A nanobody against a DUF98 domain-containing protein

The binder covers a patch of strands and a neighbouring N-terminal helix on its target, a DUF98 domain-containing protein from Planctomycetia. The helix presents glutamates, while the strands mix small nonpolar side chains with polar and charged ones. All structures and shifts in binding described here are computed, and none has been checked by measurement.

Target sequence: MNGPEIEELLALFPGEPLAVSVVPADALPEPYRNLLVHEHHMTVTVEAHYRGPVDVRVLQSRRENSHYSREILLIHRSTHKVVQSGIVRIDLSLTSPEVREEILAERTPLGRILIDRGVMRRVHPTAYLRIEPGNRTEEWFGQRAVCYGRLAVLVLDERPAIEVLEVVAP

Starting nanobody: EVQLVESGGGLVQPGGSLTLSCAASGFTVSRRRLAWYRQAPGKKRELVAFIFSSGSTLYMDSVKGRFTISRDNAKNSVYLQMNSLRAEDTAVYYCAASRRGFFDLSWGQGTLVTVSS

Residues are numbered sequentially along each chain, without an antibody numbering scheme. Every change is made in the nanobody, and each design is compared with its parent, the best design so far.

With Phe52Ser, predicted binding comes out weaker than for the parent. In CDR2, the phenylalanine rests against target Glu5, Thr126 and Val153, spanning helix and strands. The variant cannot be placed reliably on the target, but serine is probably too small to fill that space.

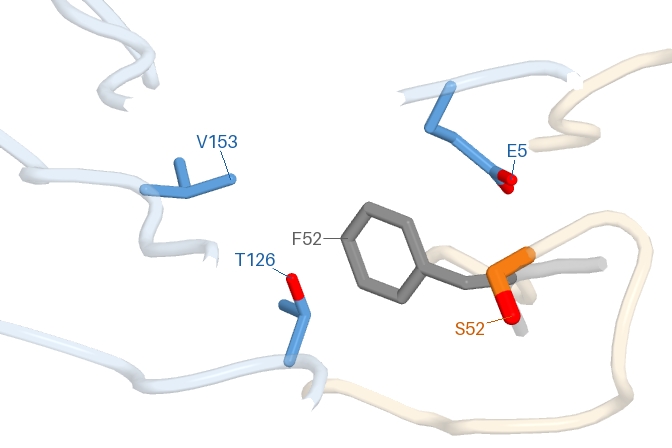
Phe52Ser, with the old side chain in gray, the new one in orange, and target Glu5, Thr126 and Val153 in blue. Only one of the repeated predictions is pictured each time, with dashes for its possible hydrogen bonds; a bond that most other predictions lack is treated as absent in the text.

Ser53Arg lowers predicted affinity. This CDR2 serine lies against target Pro4 and hydrogen-bonds to Glu5 through backbone and side chain. The arginine's contacts are uncertain, though its length may crowd this close approach to the helix.

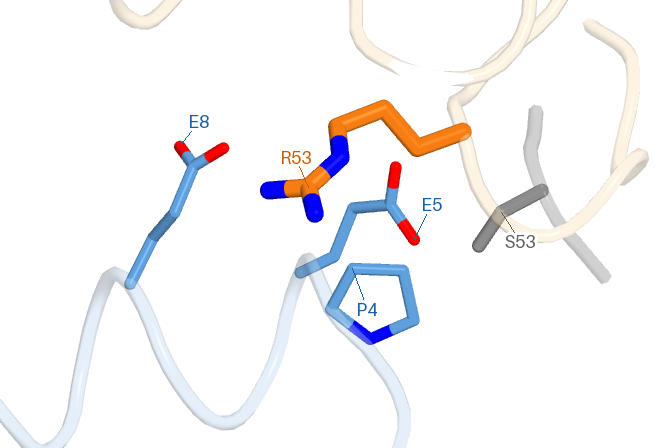
Ser53Arg beside target Pro4, Glu5 and Glu8.

Introduced together, Arg31Gln and Phe52Asn are a predicted setback. Binder Arg31, in CDR1, only grazes target Pro4, so losing the ring at 52 is the likelier cause. The changes are not separated, however, and no dependable complex emerges.

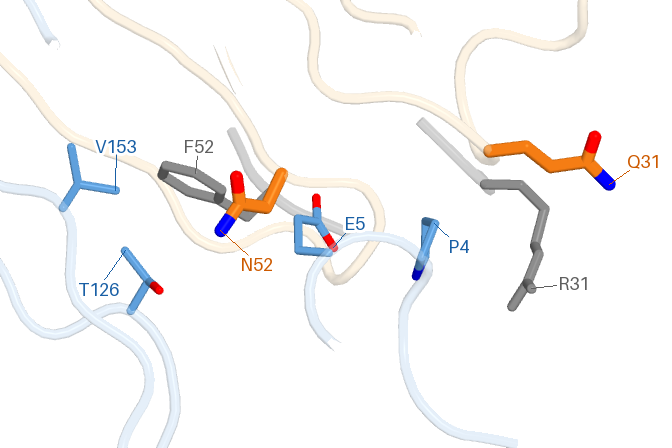
Arg31Gln and Phe52Asn with target Pro4, Glu5, Thr126 and Val153.

With Arg33Gly, modelled binding is weaker. This CDR1 arginine lies along target Glu5 and forms salt bridges with Glu8 and Glu163, despite the like charge of target Arg89 nearby. The variant's placement is unresolved, but glycine has no side chain to pair with those acids.

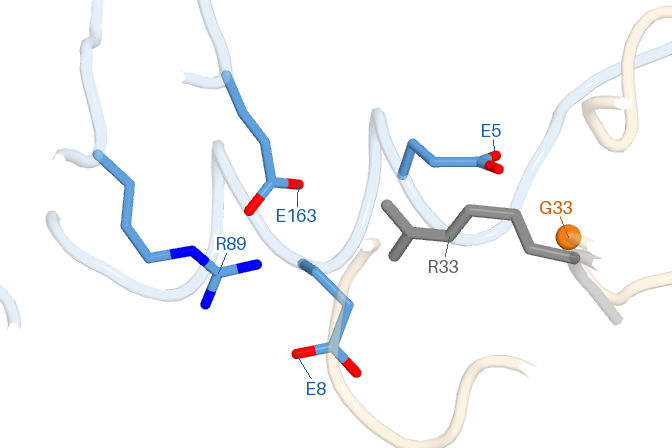
Arg33Gly among target Glu5, Glu8, Arg89 and Glu163.

Leu58Phe diminishes computed affinity. The CDR2 leucine nestles against target His124 and Val155. A larger, rigid ring may fit there less well, although no trustworthy model shows how it sits.

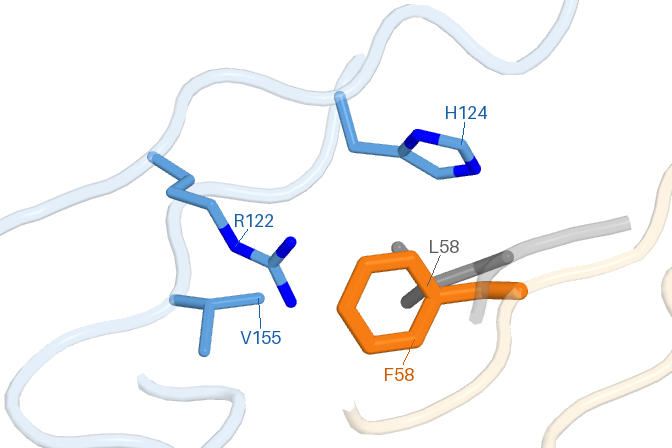
Leu58Phe near target Arg122, His124 and Val155.

Introduced into the still unchanged starting nanobody, Ser53Thr is a large predicted improvement. Threonine keeps serine's contact with target Pro4 and its hydrogen bonding to Glu5, and now also packs against Glu5. Elsewhere, binder Tyr59 gains a backbone hydrogen bond to target Arg122. The added methyl group plausibly tightens the fit while preserving the hydroxyl. This design becomes the parent.

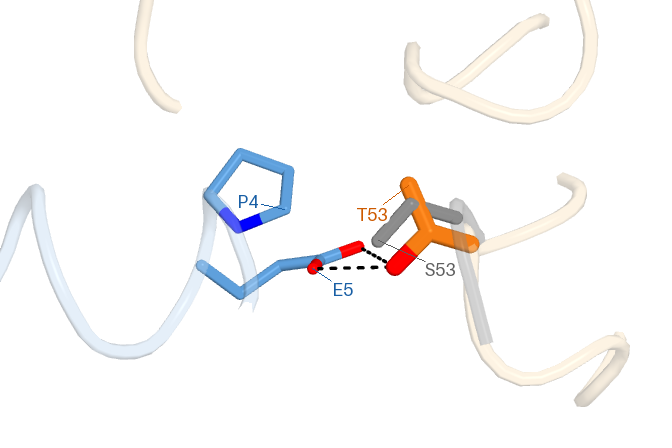
Ser53Thr beside target Pro4 and Glu5.

With Phe102Ile, predicted binding comes out stronger. In CDR3, isoleucine meets target Val153, Pro160 and Glu163 as the ring did, and restores a backbone hydrogen bond to Glu163 that the starting nanobody has but the parent lacks. Binder Phe103 regains contact with target Asp91 and Ala161, and binder Arg33 is no longer close to target Arg89, while binder Arg100 loses its packing against target Glu8. A smaller side chain may let the loop settle better. The change is carried forward.

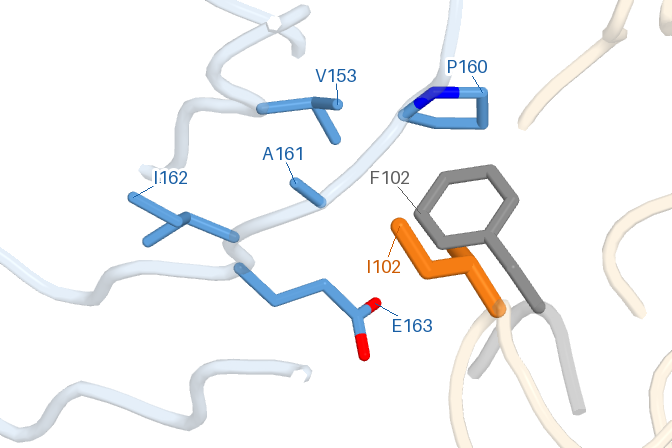
Phe102Ile with target Val153, Pro160, Ala161, Ile162 and Glu163.

Leu58Phe, tried on this newer parent, sharply reduces predicted affinity. Leucine still touches target His124 and Val155, and the phenylalanine version again has no reliable placement. The same direction in both backgrounds suggests a local mismatch of shape.

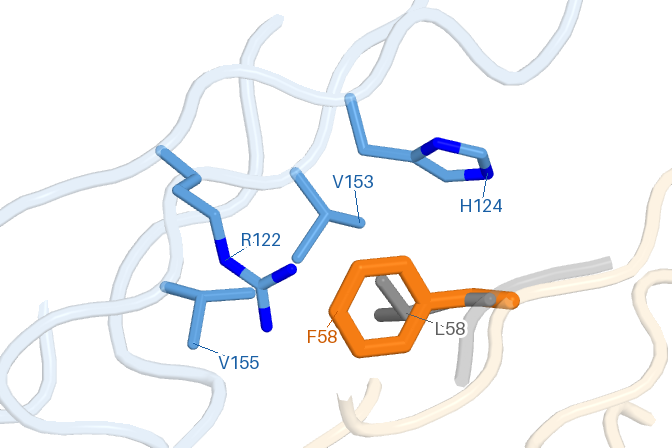
Leu58Phe with target Arg122, His124, Val153 and Val155.

Made together in CDR3, Ile102Leu and Phe103Trp are an improvement for modelled binding. Leucine keeps the packing against target Val153, Pro160 and Glu163 but loses the backbone hydrogen bond. Tryptophan retains phenylalanine's contacts with target His67, Arg89, Asp91 and Ala161, and also reaches Pro160, hydrogen-bonding to its backbone. The broader ring and its NH donor offer an explanation, but neither change is tested alone. Both pass into the new parent.

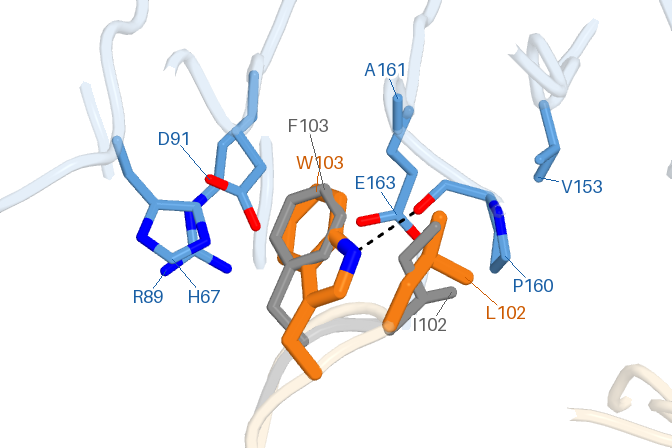
Ile102Leu and Phe103Trp with target His67, Arg89, Asp91, Val153, Pro160, Ala161 and Glu163.

With Phe52Leu, computed binding is far weaker. The parent's ring covers target Thr126 and Val153, while the leucine's position is uncertain. Since a nonpolar replacement loses ground as serine did, the ring's size and flatness probably matter as well as its hydrophobicity.

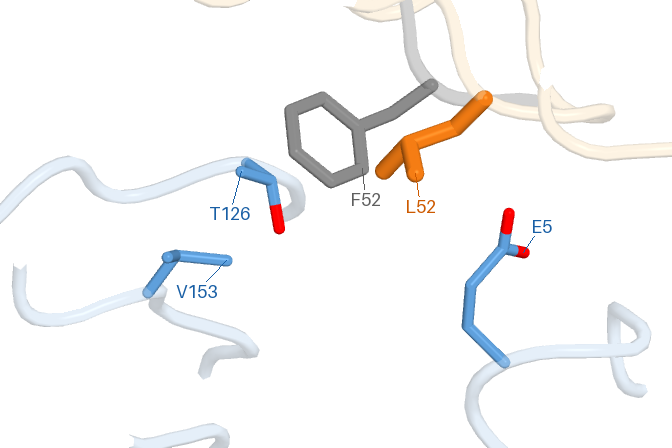
Phe52Leu near target Glu5, Thr126 and Val153.

Arg99Lys leaves predicted affinity about where it was. Either side chain at this CDR3 position only brushes target Glu8, and the positive charge is conserved, so the interface has little reason to respond. The parent keeps its arginine.

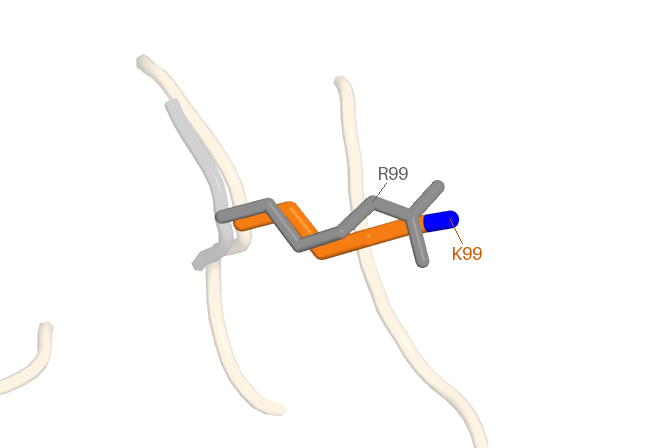
Arg99Lys, with no target residue close enough to be drawn.

Introduced as a pair, Arg33Thr and Arg100Ala are a large predicted setback. The first removes the charge that pairs with target Glu8 and Glu163. The second removes a CDR3 side chain that lies against target Glu8 and forms a salt bridge with Glu64, albeit near Arg89. Lost charge pairing is a reasonable inference, but the new contacts are unknown and the cost cannot be divided between the changes.

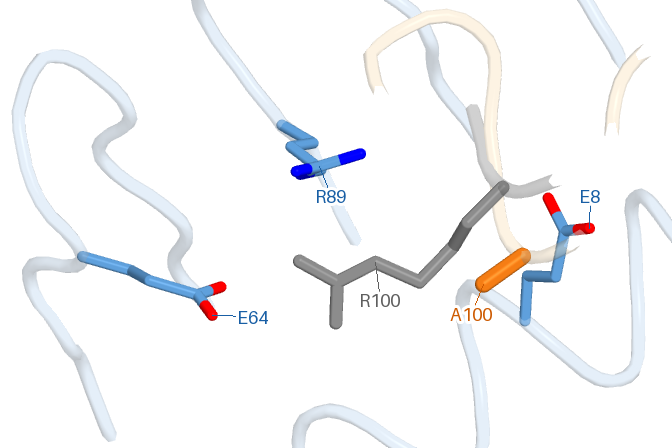
Arg100Ala, laid onto the earlier design's pose, with target Glu8, Glu64 and Arg89.

With Ser54Met, modelled binding comes out about equal to the parent's. This CDR2 position trades a hydrogen bond to the backbone of target Thr126 for nonpolar contact with Val22 and Ala127, and binder Phe52 regains contact with target Glu5. The gains and the loss may cancel, and serine stays.

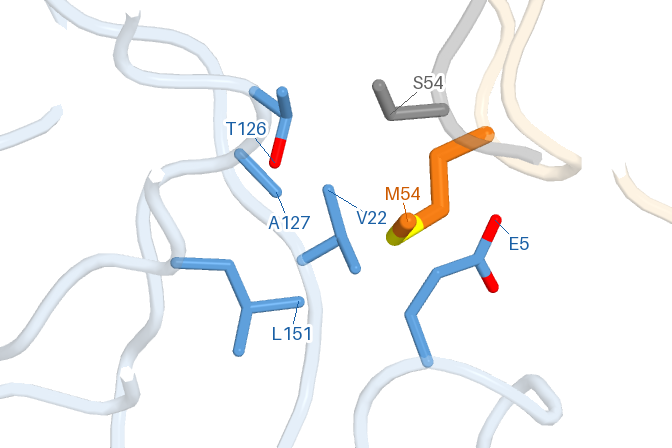
Ser54Met with target Glu5, Val22, Thr126, Ala127 and Leu151.

Trp103Arg greatly diminishes predicted affinity. Arginine forms a salt bridge with target Asp91 and touches Leu94, but gives up tryptophan's broad packing and its hydrogen bond to the backbone of target Pro160. The new charge pair apparently cannot repay the loss of a well-fitted ring.

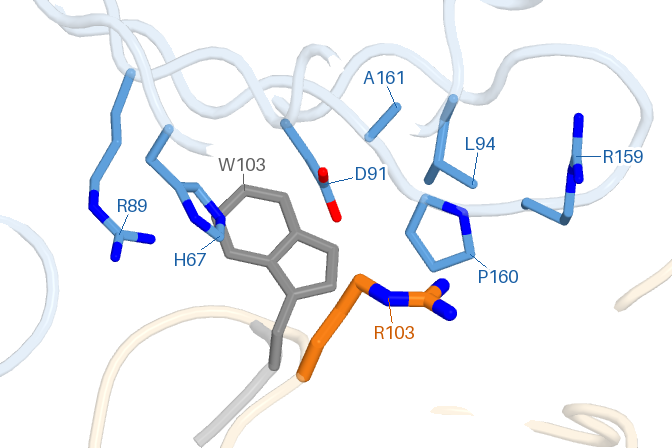
Trp103Arg among target His67, Arg89, Asp91, Leu94, Pro160 and Ala161.

Together, Thr57Arg and Gly101Glu are a major setback for computed binding. Both original residues make backbone hydrogen bonds, Thr57 in CDR2 to target His124 and Gly101 in CDR3 to target Glu8. A glutamate might be repelled by the target's nearby acids, but the variant yields no credible complex, and either change could be responsible.

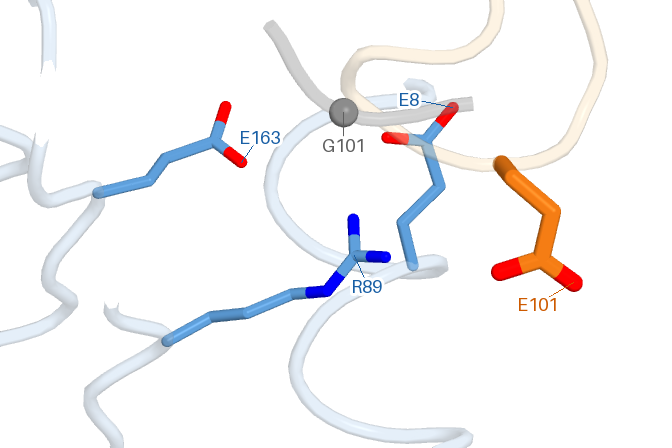
Gly101Glu, laid onto the earlier design's pose, with target Glu8, Arg89 and Glu163.

With Arg33Asn and Gly101Tyr, predicted binding is far weaker. Neutral asparagine cannot replace arginine's salt bridges, and tyrosine adds bulk where the binder's backbone approaches target Glu8. Either could explain the result, and the model is too uncertain to distinguish them.

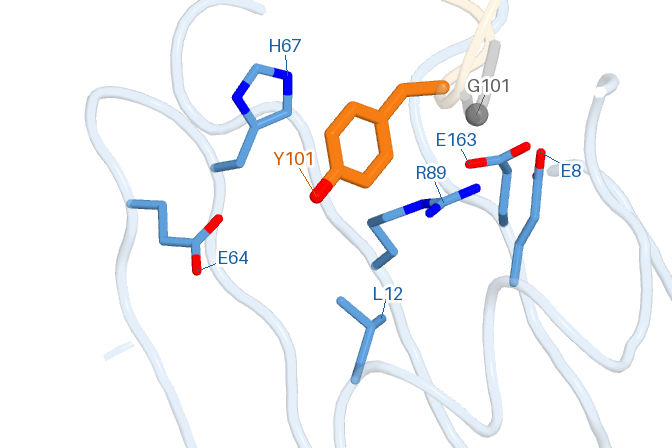
Gly101Tyr with target Glu8, Leu12, Glu64, His67, Arg89 and Glu163.

Trp103Tyr leaves expected affinity far below the parent's. Tyrosine still hydrogen-bonds to the backbone of target Pro160, yet loses the packing against His67, Arg89, Asp91, Pro160 and Ala161. That suggests the hydrogen bond alone is insufficient. Phenylalanine made most of those contacts earlier, so the trouble may lie in how the hydroxyl positions the ring.

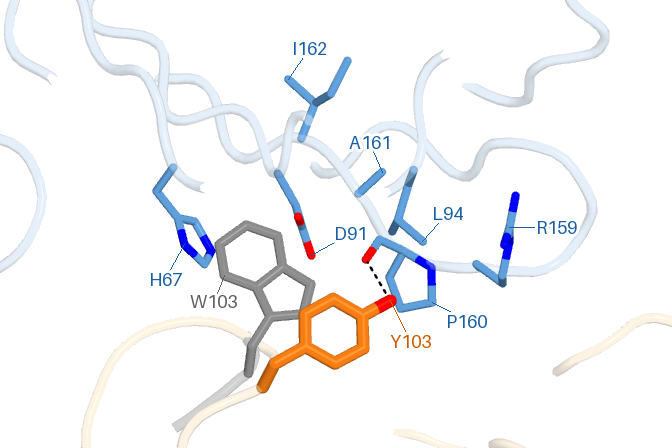
Trp103Tyr among target His67, Asp91, Leu94, Pro160 and Ala161.

The best design overall carries Ser53Thr, Phe102Leu (by way of isoleucine) and Phe103Trp. It is predicted to bind far better than the starting nanobody, and its interface is modelled with confidence.

Final nanobody: EVQLVESGGGLVQPGGSLTLSCAASGFTVSRRRLAWYRQAPGKKRELVAFIFTSGSTLYMDSVKGRFTISRDNAKNSVYLQMNSLRAEDTAVYYCAASRRGLWDLSWGQGTLVTVSS

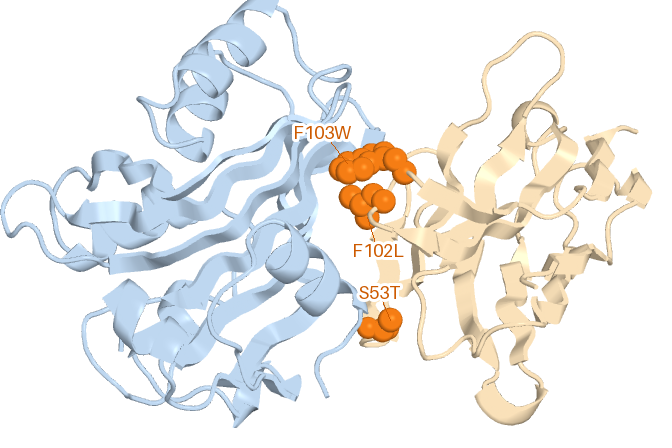
The final complex, with the target in pale blue, the binder in pale orange, and side chains that differ from the start as orange spheres.

Against this target, the predictions favor close packing by CDR2 and CDR3, supported by positive charge facing the glutamates. In CDR2, that means phenylalanine at 52 over target Thr126 and Val153, a small, hydroxyl-bearing threonine at 53 against the helix, and leucine at 58. In CDR3, it means an aliphatic side chain at 102, best as leucine paired with a tryptophan at 103 that both packs broadly and hydrogen-bonds to target Pro160. Binder Arg33 is worth keeping for its salt bridges. Binder Thr57, Arg100 and Gly101 also look worth preserving, though that evidence comes only from paired changes.

The predictions tolerate methionine at binder position 54 and lysine at 99. They disfavor removing the ring at 52 or the charge at 33, and placing arginine at 53, phenylalanine at 58, or arginine or tyrosine at 103, where a polar contact does not appear to make up for lost packing.